The starting design is a helical minibinder of 64 residues that lays two loops across the β-strands of its target, an ABM domain-containing protein from Mycobacteriales.

Target: MAAIVWLTGVARQWTATGRPPHAHAAGKALPREEGSMFLQVFQGKVADEDGLRRCMDRWSEELRPGADGYLGSTCGLSDDGTFLCMVRFESEDAARRNSSRPEQGEWWAECERCFEGPVTFMDCPDVTMWLDGGSDDAGFVQVLEGHTTDAHRMRELLTQNGSRLHEVRPEIIGGTFGTYGEDGYIEAVYFRSEAEAREHEKMEVPDDLRELMQEEERIMGKVTYYDLHNPMMISAGTSGMGESR

Starting binder: MLTREEKRKIFKEIKREHPLFDEEAYKEFLDAGLTAEDIFELMKKNGIYSPNKKSYVERYKKLR

Predicted complex (target, then binder):
């Protein structure tokens, strides 16, 4: 997973000129312990970008203070007009309590009007963070979505190799990996800056990371990339104090 | 008539190519013989949902 961000700037992108072969093996979803971090992802095509930004600002100002267990959001608009938002909660119960608030429902009804088509949600009850999960100070975020034949192995590769990736590409400052359904995955990779990310993705891949990349390619399936060039971060704020800055 | 397993396979293939369930996805689902009800059931089973089911169904109908 993490090493494959190396290839996004190389002219080796596969174009879908035909359907990929049918999957030969069902992916595995790894069970997770109760109370682990929960990631909620939503995405849709944007019709009114300025309206959507106003909705997200209002959520941060008015609804965030009542969102107990909220850990923050990473959101942005990709090149194809998709808005993607990754919302972190300390637990699934925290996410469900937020969703049950009447004011959350009212806010969503207004926010949804900013999209031109349906908005889809993916719930990720199993979340793995590497290099502390990334940073709200990131200047660029790349989101990878796909289906895996081995989510457990993907988590191992990320946690075992994150420090090495940072050594070679110091603009990679962490990531958050979630799985949804039977074999779906979504990962955000946080970069200090896009300019550094684009310069360094052109470098020759070190031999040890090349082996990692080959294994990732074998289990990741087709990857959809969303480049968040101007990511919008919403922090959890100061717990219990009520002070907003 | 598609079996339950055939519907699941088609859903995953089309979802991989069209993760936003865009107009091309709706056309491919229609061509493959899946109904809106099939798609909603498969979305739910795969941890994917839309909070505005009515808006989704209306868009699907426009592709007939």
């Amino acid at each position: 997973m993490a090493a494959i961000v190396w290839l996004t700037g190389v002219a080796r992108q596969w174009t879908a000129t035909g359907r990929p072969p049918h999957a030969h093996a069902a992916g595995k979803a790894l069970p997770r312990e109760e109370g682990s971090m929960f990631l909620q992802v939503f995405q849709g095509k944007v019709a009114d970008e300025d309206g959507l930004r106003r909705c997200m600002d209002r959520w941060s100002e008015e609804l965030r203070p009542g969102a107990d267990g909220y850990l923050g959001s990473t959101c942005g608009l990709s090149d194809d007009g998709t808005f993607l938002c990754m919302v972190r909660f300390e637990s699934e119960d925290a996410a469900r309590r937020n969703s049950s608030r009447p004011e959350q429902g009212e806010w969503w009804a207004e926010c949804e009007r900013c999209f031109e088509g349906p908005v889809t949600f993916m719930d990720c009850p199993d979340v793995t963070m590497w290099l502390d999960g990334g940073s709200d100070d990131a200047g660029f975020v790349q989101v990878l979505e796909g289906h895996t034949t081995d989510a457990h192995r993907m988590r191992e590769l990320l946690t075992q190799n994150g420090s090495r990736l940072h050594e070679v590409r110091p603009e990679i400052i962490g990531g958050t990996f979630g799985t949804y359904g039977e074999d779906g995955y979504i990962e955000a990779v946080y970069f200090r800056s896009e300019a550094e990310a684009r310069e360094h993705e052109k470098m020759e891949v070190p031999d040890d990371l090349r082996e990692l990349m080959q294994e990732e390619e074998r289990i990741m399936g087709k990857v959809t990339y969303y480049d968040l060039h101007n990511p919008m971060m919403i922090s959890a704020g100061t717990s219990g104090m009520g002070e907003s800055r | 008539m598609l079996t339950r397993e055939e519907k699941r396979k088609i859903f995953k293939e089309i979802k991989r190519e069209h993760p936003l369930f865009d107009e091309e996805a709706y056309k491919e689902f229609l061509d493959a013989g899946l109904t809106a009800e099939d798609i909603f059931e498969l979305m739910k089973k795969n941890g994917i949902y839309s909070p505005n089911k009515k808006s989704y169904v209306e868009r699907y109908k426009k592709l007939r």

The binder's first helix pairs Arg8 and Lys12 with an acidic target loop carrying Glu182 and Asp183. Its first loop follows, holding Pro19 and Leu20, while a later loop joins the backbone of Tyr49 to that of target Phe121. All structures and outcomes here are computed, and no affinity is measured. Each variant mutates the template, the best binder so far.

The first variant has glutamate in place of Leu20, which rests on target Gln43 and Thr82, and tyrosine in place of neighboring Phe21, which grazes target Pro118 and Thr120. Predicted binding is weaker. No reliable pose emerges, and neither mutation can be blamed alone, though burying a charge at position 20 could be costly.

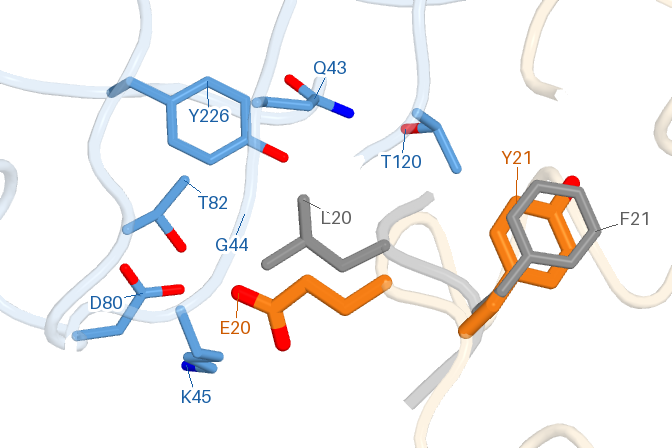
Glutamate and tyrosine in place of Leu20 and Phe21, overlaid on the template's pose near target Gln43, Thr82 and Thr120, with old side chains gray, new ones orange and target residues blue. In every panel, a dashed line is a polar contact in that particular model; a bond that most other predictions lack is treated as absent in the text.

Next come glutamine in place of Leu20, tryptophan in place of Tyr49 and alanine in place of Asn52. In the later loop, Tyr49 hydrogen-bonds to target Gln40 and Asp123, and Asn52 to target Glu112. The result is a predicted loss. The placement is uncertain, but giving up those polar groups may contribute.

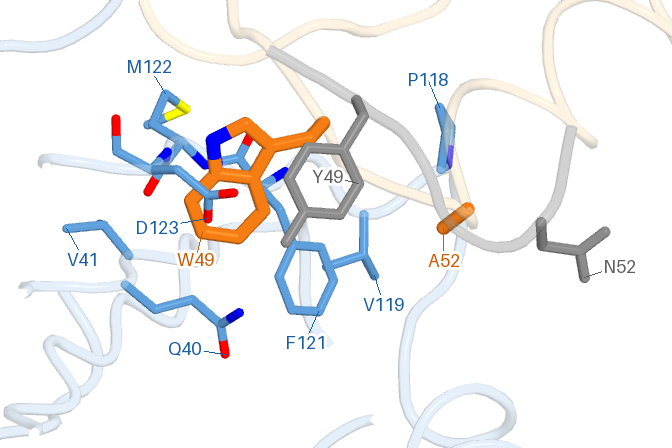
Tryptophan and alanine in place of Tyr49 and Asn52, overlaid near target Gln40, Phe121 and Asp123.

Valine in place of Ser50 alters a loop residue that hydrogen-bonds to the backbone of target Val119. This brings a predicted gain and becomes the template. Valine only brushes target Val119 and Thr120, binder Arg16 reaches target Lys222, and Tyr49 loses its bond to target Asp123. These contacts hardly explain the gain; perhaps a β-branched residue favors an extended loop.

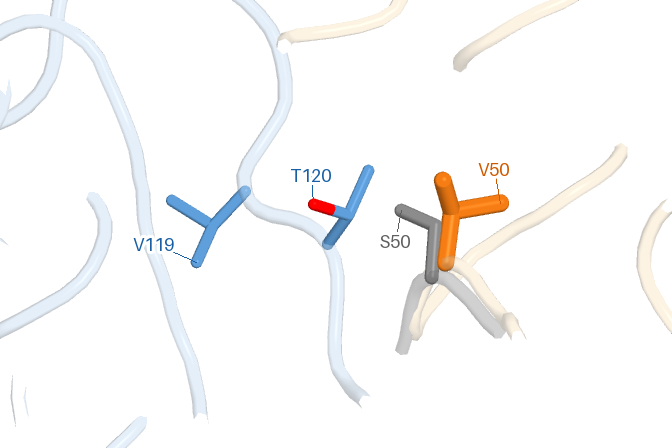
Valine in place of Ser50, beside target Val119 and Thr120.

Asparagine in place of Phe21 exchanges a loop ring that now lies against target Thr120. Predicted binding is much weaker, with no dependable pose. Since the mutation stands alone, it suggests that a small amide cannot replace the ring's broad packing surface.

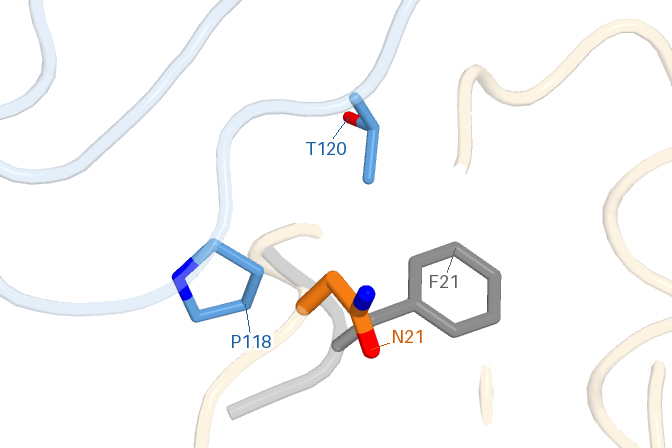
Asparagine in place of Phe21, overlaid near target Pro118 and Thr120.

Another variant has glycine in place of Leu20 and methionine in place of both Asp22 and Phe29, in the second helix. Leu20 covers target Gln43, Gly44 and Lys45, Asp22 skims target Pro118, and Phe29 has no lasting target contact. A large predicted gain makes this the template. Gly20 hydrogen-bonds through its backbone to target Thr224, and binder Arg16 pairs with target Asp183, while neither methionine holds a steady contact. Glycine may let the loop settle closer, though its share is not isolated.

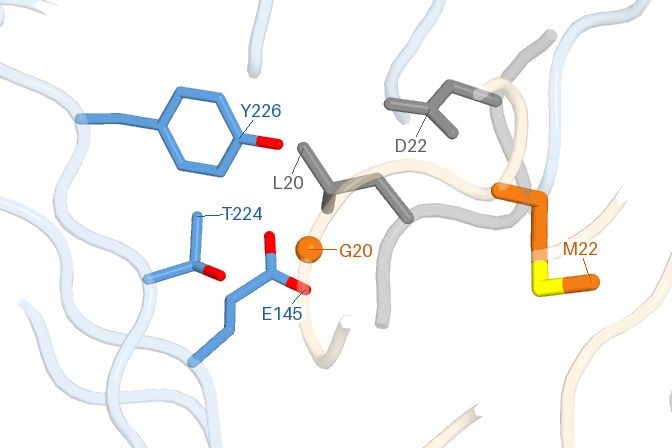
Glycine and methionine in place of Leu20 and Asp22, near target Glu145, Thr224 and Tyr226.

Proline in place of Gly20, the residue bonded to target Thr224, comes with lysine in place of Glu58, a fourth-helix residue without steady target contact. Predicted binding is weaker. Proline meets target Met122, Glu145 and Tyr180, but the backbone bond goes and binder Phe21 leaves target Gln43 and Gly44. Proline's rigidity and missing amide hydrogen plausibly disturb the loop.

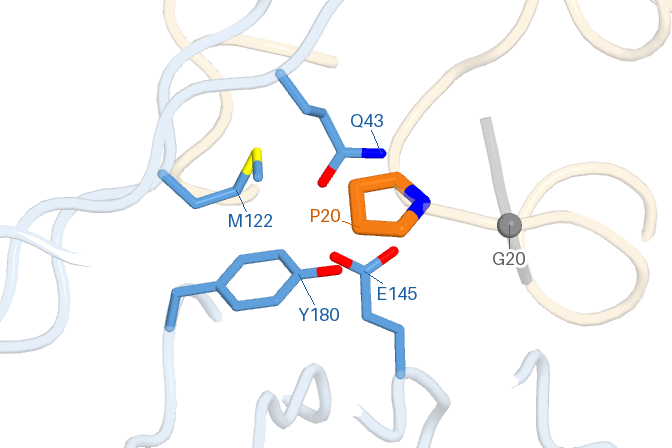
Proline in place of Gly20, among target Gln43, Met122, Glu145 and Tyr180.

Consider phenylalanine in place of Ile48 with glutamate in place of Tyr60. Ile48, in the later loop, nestles among target Thr120, Met122 and Tyr180; Tyr60, in the fourth helix, leans on target Pro118. The predicted loss is large and the pose unresolved. The ring may crowd the isoleucine's site, or the acid may suit the nonpolar proline poorly.

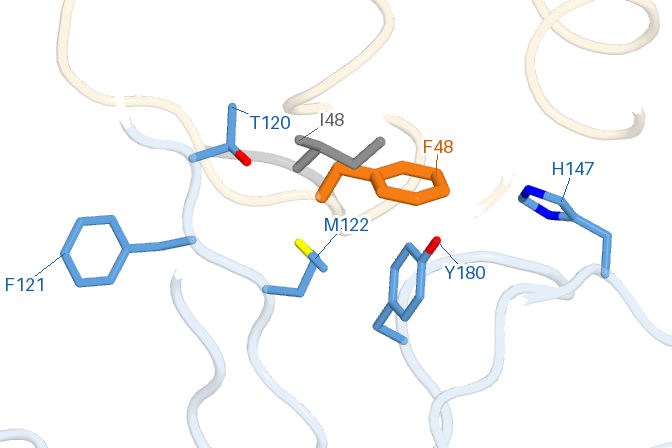
Phenylalanine in place of Ile48, overlaid near target Thr120, Met122 and Tyr180.

Both loops change with asparagine in place of Phe21, leucine in place of Gly47 and isoleucine in place of Tyr49. Phe21 now spans target Gln43 to Lys45, Gly47 lightly meets target Met122 and Tyr180, and Tyr49 lies along target Phe121. Predicted binding is far weaker, and no trustworthy placement results. Asn21, already costly alone, could be explanation enough.

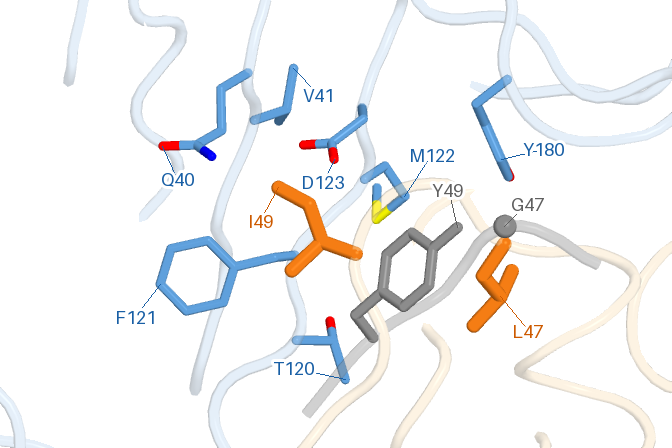
Leucine and isoleucine in place of Gly47 and Tyr49, overlaid near target Phe121, Met122 and Tyr180.

Now take arginine in place of Tyr49, alongside target Phe121, and methionine in place of Arg59, which touches target Gly117 and Pro118 from the fourth helix. Predicted binding is stronger, and both mutations enter the template. Arg49 keeps the backbone bond and packing with Phe121 and adds a salt bridge to target Asp123, while Met59 still covers Pro118. Either the charge pair or the nonpolar match could be responsible.

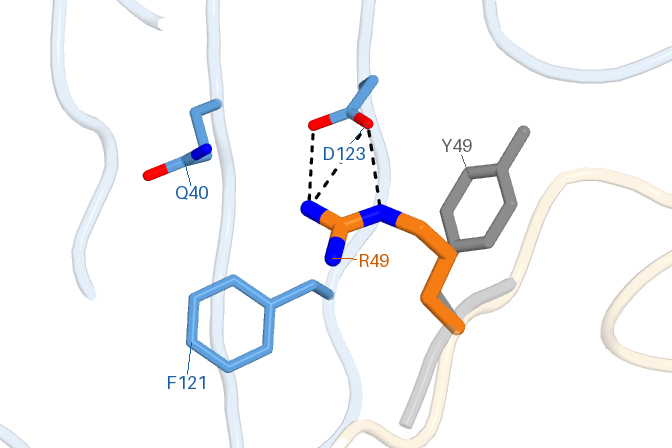
Arginine in place of Tyr49, beside target Gln40, Phe121 and Asp123.

Glutamine in place of Lys15 accompanies aspartate in place of Met22. From the first helix, Lys15 lies against target His147, and Met22 now contacts target Thr120. A large predicted loss follows, without a credible pose. Both mutations shorten a packing side chain, which may matter, although earlier templates tolerated Asp22.

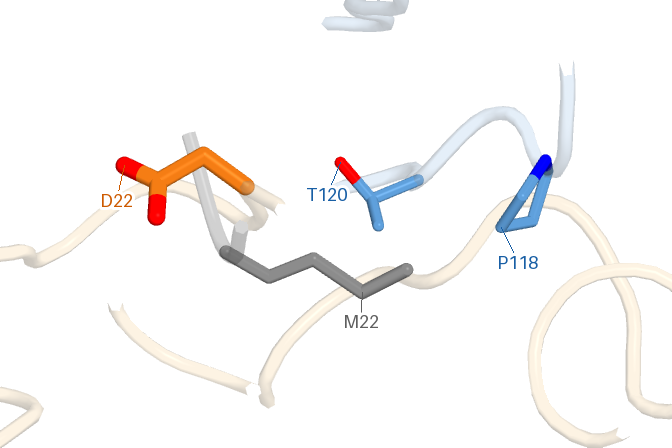
Aspartate in place of Met22, overlaid near target Pro118 and Thr120.

The next variant carries glutamine in place of Pro19, asparagine in place of Phe21 and leucine in place of Met43. Pro19 fits against target Glu145, Gly146, Val223 and Thr224, Phe21 covers target Gln43 to Lys45, and third-helix Met43 grazes target Thr120. Predicted binding is much weaker. Gln19 hydrogen-bonds to target His147, Lys222 and Thr224, but Asn21 and Leu43 hold no steady contact. The new bonds apparently cannot make up for the missing ring.

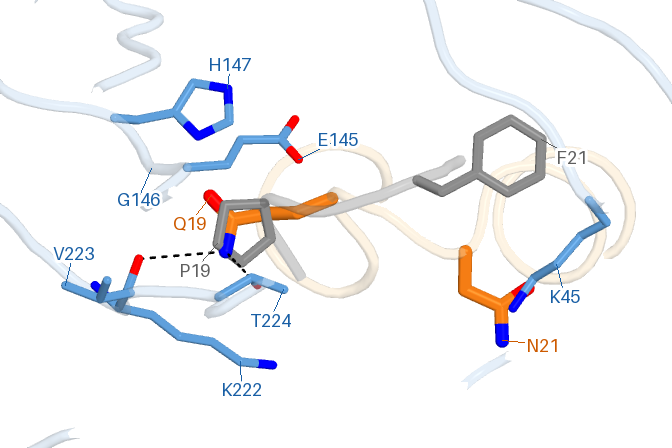
Glutamine and asparagine in place of Pro19 and Phe21, near target Lys45, His147 and Thr224.

Tyrosine in place of Met43, marginally in touch with target Thr120, is paired with methionine in place of Ser55, which abuts target Pro118 from the fourth helix. The outcome is a large predicted loss. Tyr43 finds no lasting partner, Met55 only skims target Gly117 and Pro118, and binder Pro19 leaves target Val223. Added bulk may shift the binder, but these modest changes leave the size of the loss unexplained.

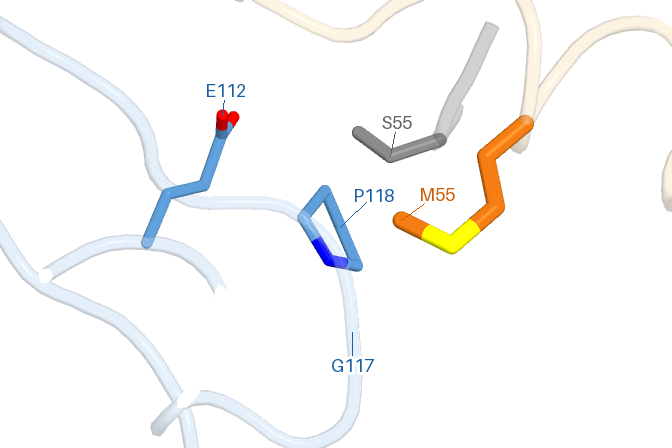
Methionine in place of Ser55, near target Glu112, Gly117 and Pro118.

Phenylalanine goes in place of both Gly20, bonded to target Thr224, and Tyr56, a fourth-helix residue just reaching target Pro118. Predicted binding is far weaker. Phe20 packs widely, including against target Leu84, Met122 and Ile186, and Phe56 settles on Pro118. However, binder Pro19 loses target Gly146 and Val223, and Asn52 loses its bond to target Glu112. Filling one site may displace contacts elsewhere.

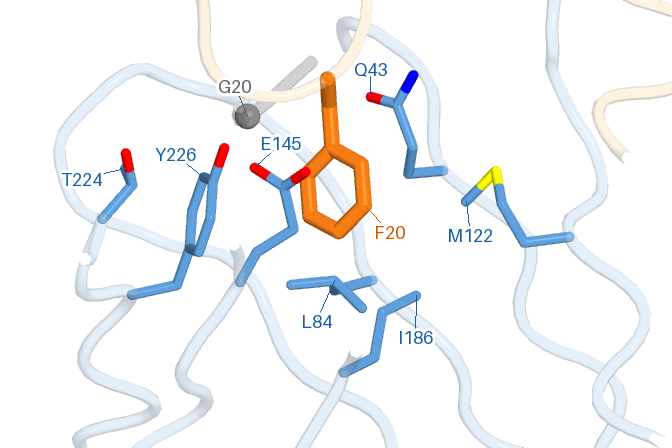
Phenylalanine in place of Gly20, among target Leu84, Met122, Ile186 and Tyr226.

Tyrosine in place of Phe21, the ring over target Gln43 to Lys45, is combined with aspartate in place of Asn46, a third-helix residue brushing target Tyr180 and Gly181. This is a predicted gain, and both are carried forward. Tyr21 keeps the packing and the backbone bond to target Tyr226, adding a hydrogen bond to the backbone of target Pro118. Asp46 bonds to the backbone of target Glu182, despite like charges nearby. Either bond may help. The earlier loss with Tyr21 may therefore reflect Glu20 or the different loop around it.

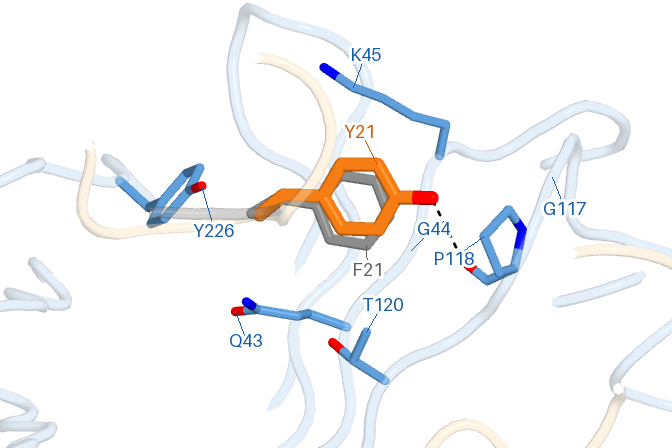
Tyrosine in place of Phe21, beside target Gln43, Lys45, Pro118 and Tyr226.

Lysine in place of Tyr21 and asparagine in place of Asp46 alter the residues bonded to the backbones of target Pro118 and Glu182. The predicted loss is large. Lys21 forms a salt bridge with target Asp80 and gives up the ring's contacts, while Asn46 bonds backbone to backbone with target Gly181. Because Asn46 served in earlier templates, losing the ring is the likelier cause.

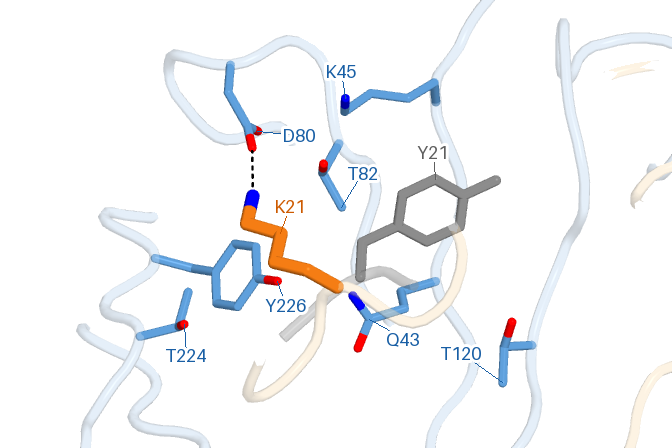
Lysine in place of Tyr21, near target Gln43, Lys45 and Asp80.

The best design overall carries Gly20, Tyr21, Met22, Met29, Asp46, Arg49, Val50 and Met59. Its modelled interface is confident, and its predicted binding is much stronger than that of the starting design.

Final binder: MLTREEKRKIFKEIKREHPGYMEEAYKEMLDAGLTAEDIFELMKKDGIRVPNKKSYVEMYKKLR

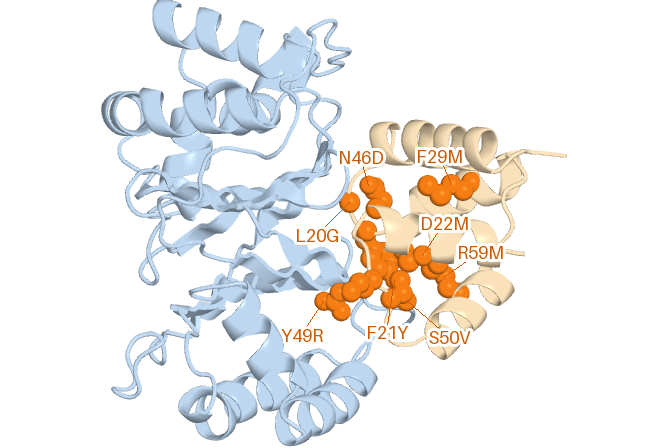
The final complex, with the target pale blue, the binder pale orange and side chains that differ from the start as orange spheres.

For this target, the predictions favor a first loop with proline at 19, glycine at 20 and, most clearly, an aromatic ring at 21 over target Gln43 to Lys45. In the later loop they favor isoleucine at 48 against target Met122 and Tyr180, arginine at 49 beside target Phe121 and Asp123, valine at 50, and asparagine at 52 facing target Glu112. Basic residues at binder positions 8, 12 and 16 complement target Glu182 and Asp183, and methionines at 22 and 59 cover target Pro118.

The predictions disfavor asparagine or lysine at 21. They also caution against larger residues at 20 and extra bulk at 43, 48 or 55, although those mutations were only tried in combination.